# A nanobody against a KTSC domain, side chain by side chain

How does one binder satisfy a surface that is both greasy and polar? On this KTSC domain-containing protein from Fructobacillus fructosus, helices present aromatic rings and small hydrophobic groups, while the neighbouring loops offer charges and backbone groups that need partners if they are to give up water.

The target sequence: MEWISMFSSNIDAAAFDDNDHSLYIRFKSGSVYQYPNTDKQIYHGLLNAGSKGSYHAAFIKNRTYIKIS

The starting nanobody: QVQLVETGGGLVQAGGSLRLSCVASGGTFRISMEGWFRQAPGKERDFVAGINVGDGKTYYQDSVKGRFTISRDNAKNTVYLQMNSLKPEDTAVYYCKALASPLSDPRNNFDVWGRGTLVTVSS

Here is the predicted structure of the unmutated complex.
Amino acid sequence: MEWISMFSSNIDAAAFDDNDHSLYIRFKSGSVYQYPNTDKQIYHGLLNAGSKGSYHAAFIKNRTYIKIS
Amino acid sequence: QVQLVETGGGLVQAGGSLRLSCVASGGTFRISMEGWFRQAPGKERDFVAGINVGDGKTYYQDSVKGRFTISRDNAKNTVYLQMNSLKPEDTAVYYCKALASPLSDPRNNFDVWGRGTLVTVSS
């Protein structure tokens, strides 16, 4: 699983684990969230979004999650 | 089971308008978020617009703000994308996307995609 750094005011990096089909987001605060059962195209959409924050609010924020840290 | 079907694509000249529709059906489910992505030839599928079904808040990719409007008719389980001031750069297959969960297990969310509808904007 590889972490990709992002240009965003709130999001530091994201990763996708093909083994468990989870999206991981690390925020600049240091918090890390796991979003299980997430289509990999949601991860690719975040990487390609012009506005990471708007994308997160639209397609990530309301998903079932596990806060890891 | 859950199906999303897009309609409204077609050929339009630059400066023109189109309205896409996406109807959700099949089975017992709740949609919490819905939106549109698009895929131009040789590119990855990219975010266009989204709507939170519960509170109606909308979100847009910067390149479409002010030109595209997403809305939803909750009674019809239908999301719309009004596309105005179309540019050749908007040419893509547009996909409807929903975040859904079974009514019996609302914490088990899953992604549903439509089959796509082609929008071609000629100069």

Residues are numbered sequentially along each chain, without an antibody numbering scheme. At the outset, the nanobody's framework residues Phe37 and Phe47 lie against target Tyr55 and Phe59, while its CDR3 loop reaches target Asp39, Arg63 and Thr64.

All structures and outcomes here are computed, and none has been confirmed by experiment. Each step makes one change to the parent, the best design up to that point.

## Step 1: methionine 33 to asparagine

Which binds more strongly, the parent or a variant with asparagine at CDR1 position 33?

Prediction: the variant, by a wide margin.

Met33 rests against target Ala58 and Asn62, whereas Asn33 only grazes those residues and Phe59. The contacts alone do not explain the gain, though a short polar side chain may fit more easily beside the end of the target helix. Asn33 is carried forward.

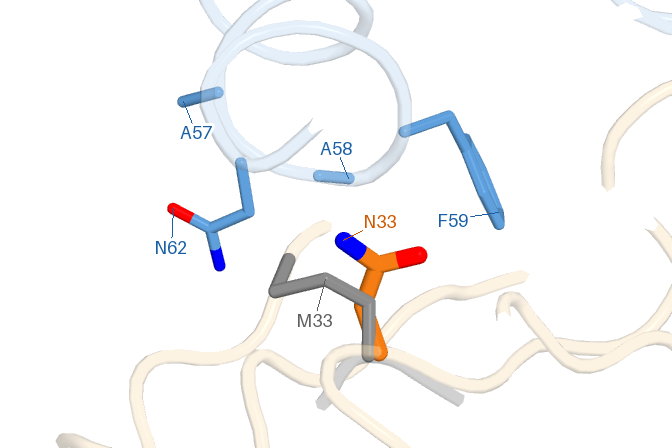
Methionine 33 to asparagine near target Ala58, Phe59 and Asn62, with the old side chain in gray, the new one in orange and target residues in blue. The close-ups each come from a single predicted structure, whose polar contacts are dashed; a bond that most other predictions lack is treated as absent in the text.

## Step 2: asparagine 109 to glutamine

What does lengthening this CDR3 amide do to affinity?

Prediction: it raises it.

Asn109 hydrogen bonds to target Thr64, including its backbone. Gln109 preserves that bonding and also packs against target Arg63. The extra methylene probably supplies useful surface while leaving the amide within reach of its partner. Gln109 joins the parent.

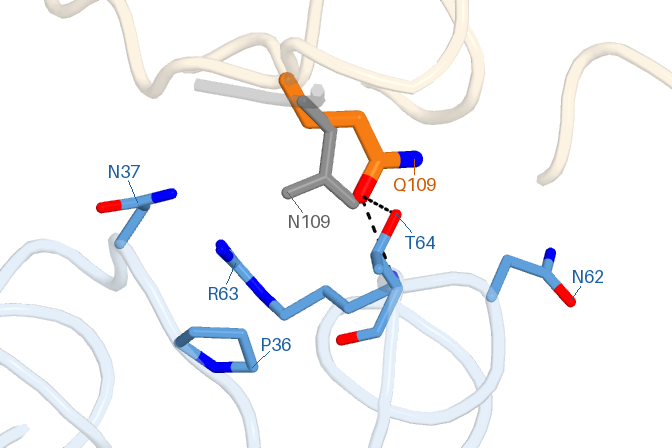
Asparagine 109 to glutamine beside target Asn62, Arg63 and Thr64.

## Step 3: leucine 99 to isoleucine

What is the binding consequence of swapping this CDR3 leucine for its isomer?

Prediction: greatly reduced binding.

Leu99 leans on target Arg63. Ile99 keeps that contact and adds target Phe59, while binder Asn33 gains a hydrogen bond to the target's Ala58 backbone and binder Lys97 meets Phe59. These additions do not account for the loss, though branching next to the backbone may strain the fit. Leucine stays.

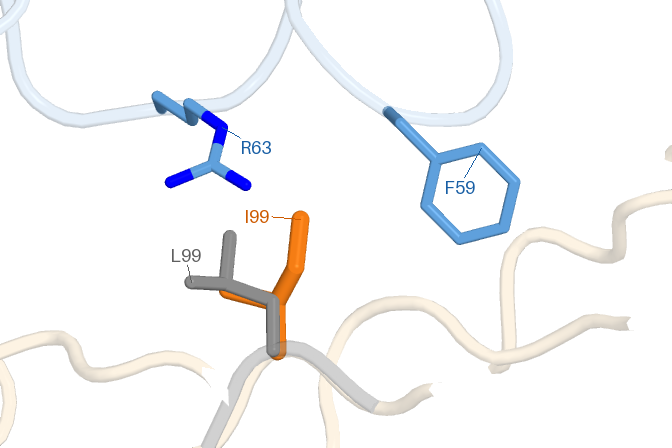
Leucine 99 to isoleucine beside target Phe59 and Arg63.

## Step 4: serine 32 to methionine

How does methionine at CDR1 position 32 rank against the parent's serine?

Prediction: they look about equivalent.

Neither side chain makes a lasting contact with the target, so the added hydrophobic surface seems to have nothing to work on. The parent keeps Ser32.

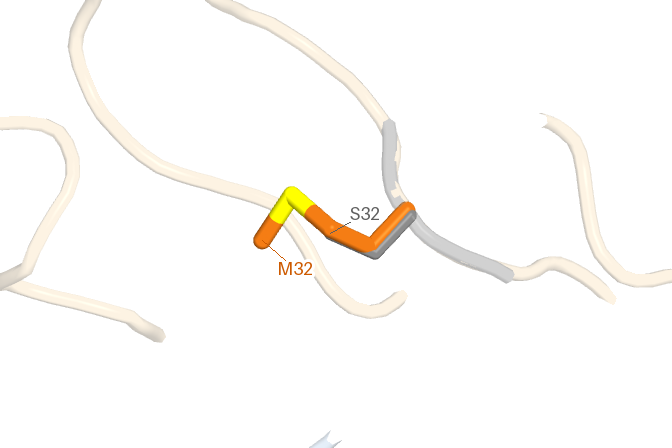
Serine 32 to methionine, with no target residue near enough to draw.

## Step 5: tyrosine 59 to isoleucine

What happens to affinity when this CDR2 ring becomes a branched aliphatic group?

Prediction: it rises.

In the parent, binder Tyr59 lies on target Ser54, Ala57 and Ala58. Ile59 keeps Ser54 and Ala58 but trades Ala57 for the aromatic Tyr55 and Phe59. Binder Asn33 now packs on target Phe59 and hydrogen bonds to its backbone, and binder Phe37 shifts from target Tyr55 to Gln41.

The compact side chain plausibly lets the hydrophobic face of the helix settle more snugly. Ile59 is kept.

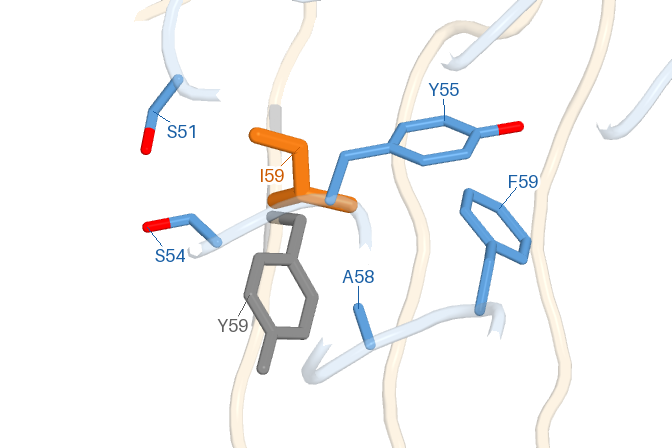
Tyrosine 59 to isoleucine near target Ser54, Tyr55, Ala58 and Phe59, with the old binder laid onto the new pose.

## Step 6: proline 102 to serine

What follows for binding when this CDR3 proline becomes serine?

Prediction: essentially unaltered binding.

Neither residue engages the target steadily. Removing proline can loosen a loop, but no clear effect shows here. Pro102 remains.

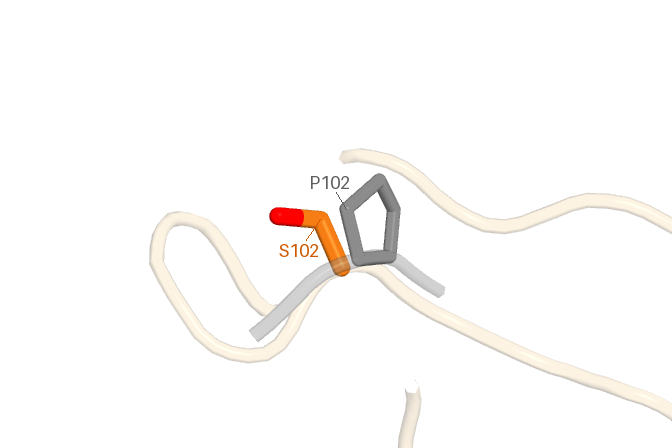
Proline 102 to serine, with no target residue in drawing range.

## Step 7: serine 32 to methionine, with Ile59 in place

Which binds more strongly now, the Met32 variant or the parent?

Prediction: neither stands out.

In this parent, Ser32 makes a backbone hydrogen bond to target Asn62. Met32 packs against Asn62 instead, and binder Gln109 gains packing on target Thr64. The exchange appears to be roughly even, so serine is retained.

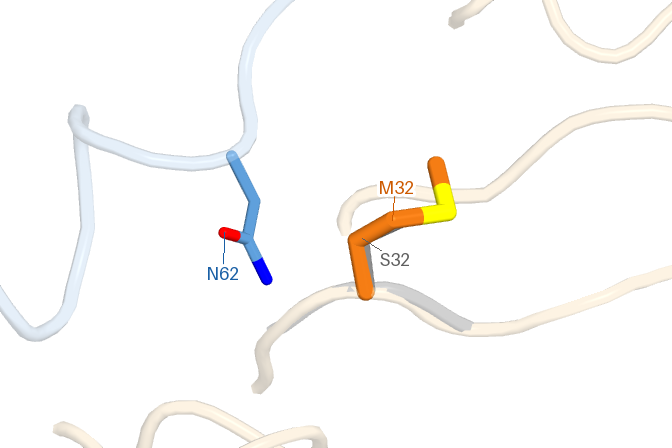
Serine 32 to methionine beside target Asn62.

## Step 8: asparagine 52 to threonine

What does threonine at CDR2 position 52 do to affinity?

Prediction: it lowers it sharply.

Asn52 hydrogen bonds to the target's Ala57 backbone and to Asn62, and packs on Ala58. Thr52 merely brushes them. Binder Asp55 also loses its salt bridge to target Lys61, binder Lys57 leaves target Ala57, and the hydrogen bond from binder Asn33 moves from the Phe59 backbone to that of Ala58.

An amide can donate and accept hydrogen bonds at separate atoms, and threonine's shorter hydroxyl probably cannot span the same partners. Asn52 stays.

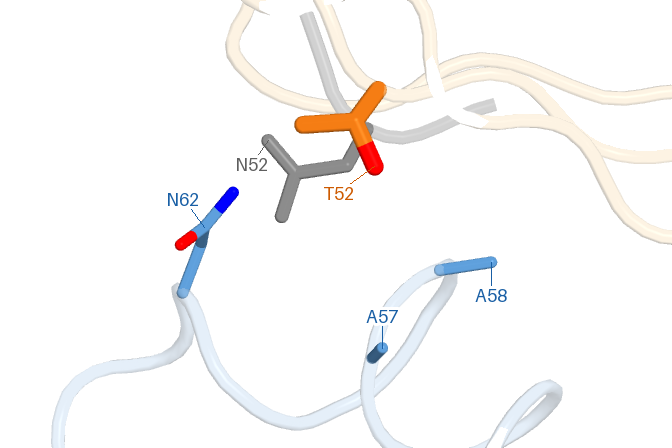
Asparagine 52 to threonine near target Ala57, Ala58 and Asn62.

## Step 9: asparagine 52 to histidine

How does binding respond to histidine at the same position?

Prediction: it is much reduced.

His52 hydrogen bonds to target Asn62 and packs against it, but gives up Ala57 and Ala58. Binder Phe37, Lys57 and Lys97 lose packing on target Gln41, Ala57 and Phe59, respectively. Both replacements forfeit the Ala57 backbone bond, suggesting that asparagine's ability to bridge helix and loop is what matters. The parent is unchanged.

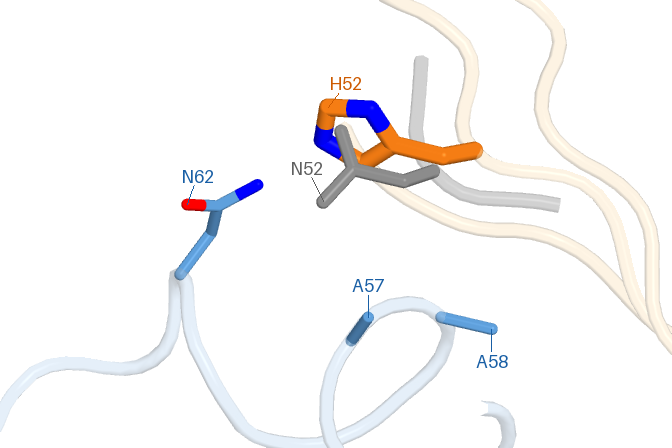
Asparagine 52 to histidine near target Ala57, Ala58 and Asn62.

## Step 10: aspartate 111 to asparagine

Which binds more strongly, the parent's CDR3 acid or its neutral amide?

Prediction: the parent, by far.

Asp111 forms a salt bridge with target Arg63, packs on target Asp39 and hydrogen bonds to its backbone. Asn111 yields no reliable pose, so its contacts cannot be read. Since the shapes are so similar, the missing charge is the likely cause. Asp111 is retained.

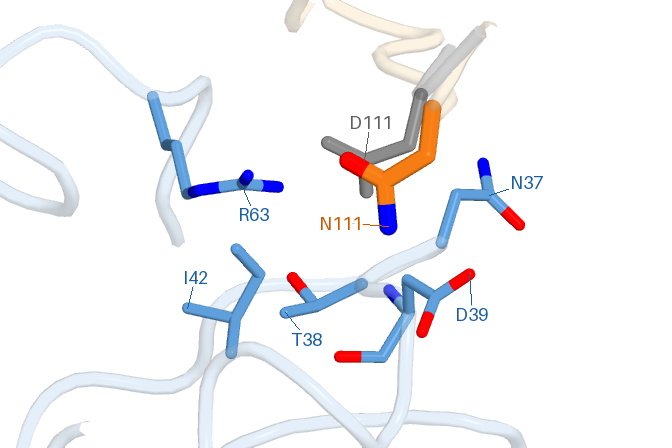
Aspartate 111 to asparagine near target Asp39 and Arg63, with the variant laid onto the parent's pose.

## Step 11: aspartate 111 to arginine

What does reversing this charge do to affinity?

Prediction: it lowers it greatly.

The placement of the binder is again uncertain. Arginine could in principle pair with target Asp39, but it removes Arg63's acidic partner and would add positive charge where binder Lys97 already sits close to Arg63. The change is dropped.

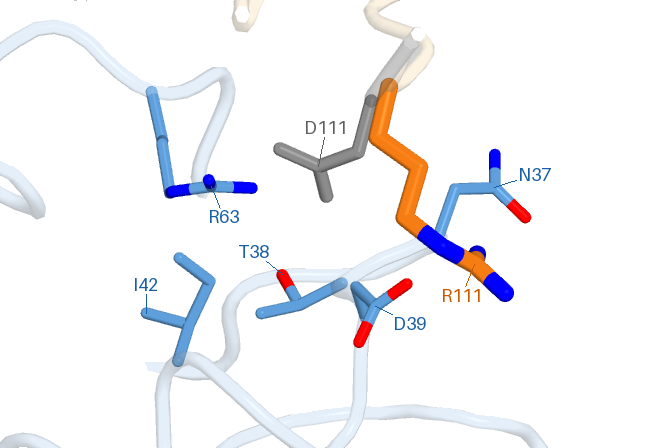
Aspartate 111 to arginine near target Asp39 and Arg63, overlaid on the parent's pose.

## Step 12: glycine 50 to serine

What is the binding consequence of adding a small side chain at CDR2 position 50?

Prediction: much weaker binding.

Gly50 only skims target Ala58 and Phe59, while Ser50 presses against them. Binder Asn33 loses its packing and backbone bond to Phe59, bonding to the Ala58 backbone instead. Binder Phe37 moves back from target Gln41 to Tyr55, and binder Glu44 picks up target Asn48.

Even serine seems large enough to nudge the helix out of its seat. Gly50 stays.

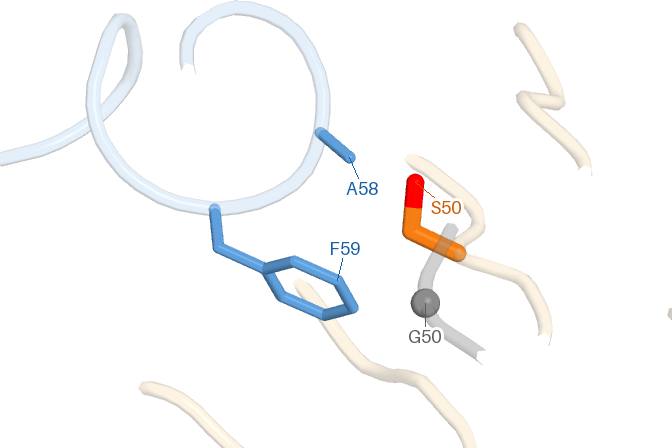
Glycine 50 to serine against target Ala58 and Phe59.

## Step 13: glycine 35 to phenylalanine

How does an aromatic ring at CDR1 position 35 rank against the parent?

Prediction: the parent binds far more strongly.

Gly35 lies just within reach of target Phe59, and the Phe35 variant has no convincing bound arrangement. The new ring probably competes for space that the target's own ring needs. Glycine is kept.

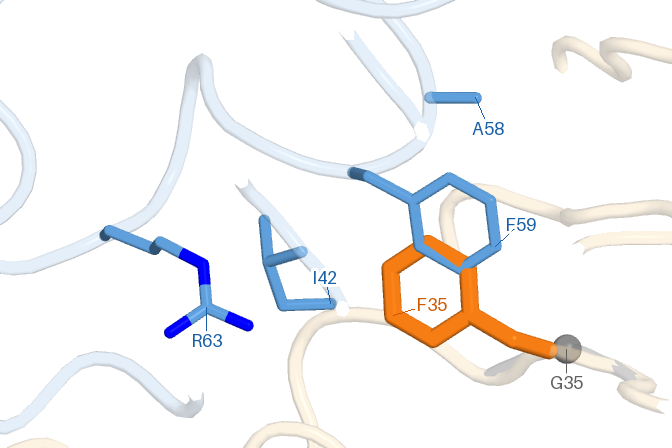
Glycine 35 to phenylalanine near target Ile42 and Phe59, with the variant placed on the parent's pose.

## Step 14: leucine 99 to aspartate

What happens to affinity with an acid beside target Arg63?

Prediction: it falls steeply.

Leu99 packs on that arginine, and with Asp99 the complex cannot be placed with confidence. A salt bridge is conceivable, but arginine also offers a hydrocarbon stem to pack against. Taken with step 3, this suggests the spot needs leucine's shape as well as its greasiness. Leu99 remains.

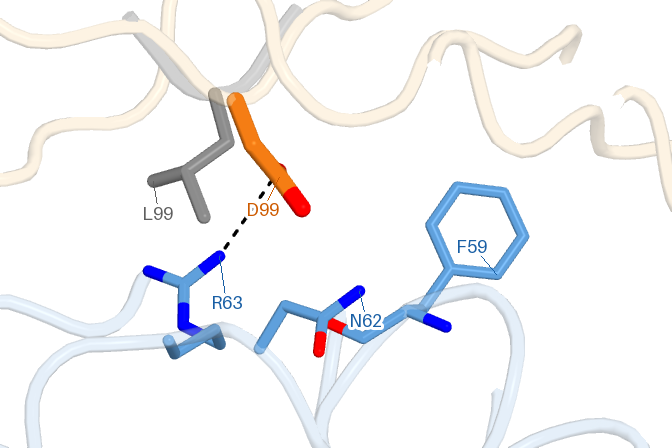
Leucine 99 to aspartate near target Phe59, Asn62 and Arg63.

## Step 15: leucine 99 to isoleucine, with Ile59 in place

How does binding respond to Ile99 in the present parent?

Prediction: it is greatly reduced.

Leucine's contact with target Arg63 gives way this time to an unresolved pose. Isoleucine fares poorly in both backgrounds, which supports the idea that the position of the branch matters. Leucine is retained.

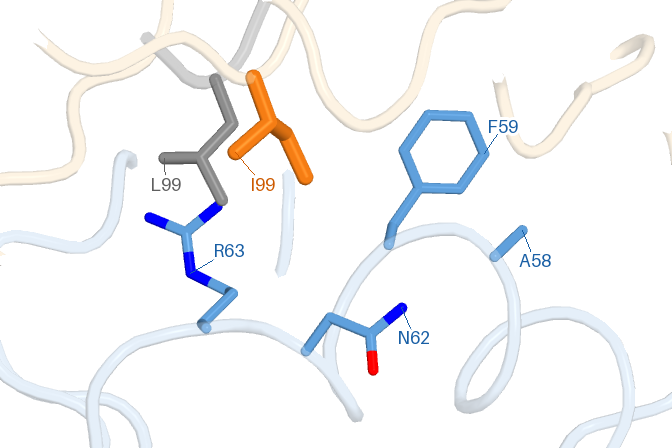
Leucine 99 to isoleucine near target Ala58, Phe59 and Arg63.

## Step 16: aspartate 111 to methionine

Which binds more strongly, the parent or a variant with hydrophobic Met111?

Prediction: the parent, by a large margin.

No dependable pose emerges, and methionine cannot reproduce aspartate's salt bridge to target Arg63. Asparagine, arginine and methionine all lack the negative charge, the simplest explanation for their shared outcome. Asp111 stays.

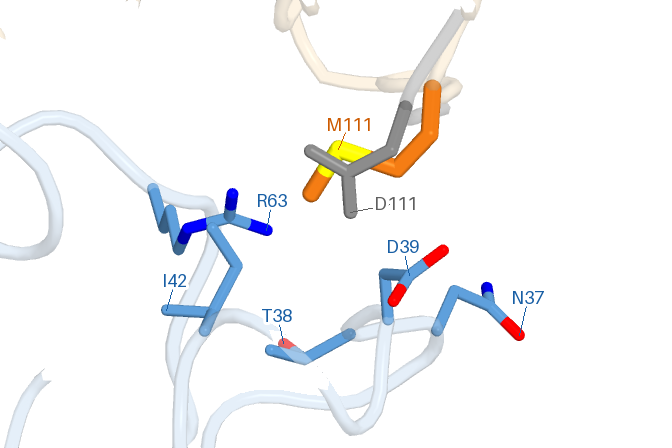
Aspartate 111 to methionine near target Asp39 and Arg63, superimposed on the parent's pose.

## The resulting design

The best design is the one from step 5, combining methionine 33 to asparagine, asparagine 109 to glutamine and tyrosine 59 to isoleucine. It is predicted to bind far more strongly than the starting nanobody, and its interface is modelled with confidence.

Its sequence: QVQLVETGGGLVQAGGSLRLSCVASGGTFRISNEGWFRQAPGKERDFVAGINVGDGKTIYQDSVKGRFTISRDNAKNTVYLQMNSLKPEDTAVYYCKALASPLSDPRNQFDVWGRGTLVTVSS

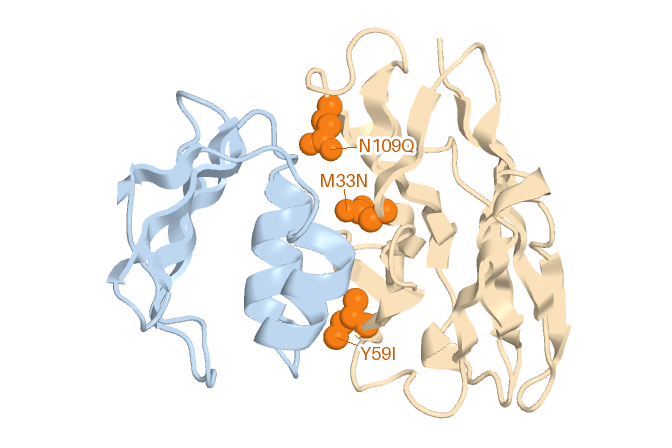
The final complex, with the target in pale blue, the binder in pale orange and the changed side chains as orange spheres.

## What this target wants from a binder

Around target Tyr55, Ala58 and Phe59, the predictions favor a hydrophobic cradle with room in it. Binder Ile59 supplies compact packing, while Gly35 and Gly50 appear to leave space for the helix. Framework Phe37 and Phe47 also line this surface, and Trp113 meets target Asp39 and Gln41, though none of these was varied.

Along the polar edge, they favor amides of the right length: binder Asn33 at the target's Phe59 backbone, Asn52 bridging Ala57 and Asn62, and Gln109 reaching the Asn62 backbone and Thr64. Target Arg63 is best served by a negative charge from binder Asp111 and packing from Leu99.

The predictions argue against removing that charge, filling either glycine's space, or assuming that a similar residue can stand in for Leu99 or Asn52. The changes tried at binder positions 32 and 102 make little computed difference. Extra contacts seem to help only when they suit the way the target already sits.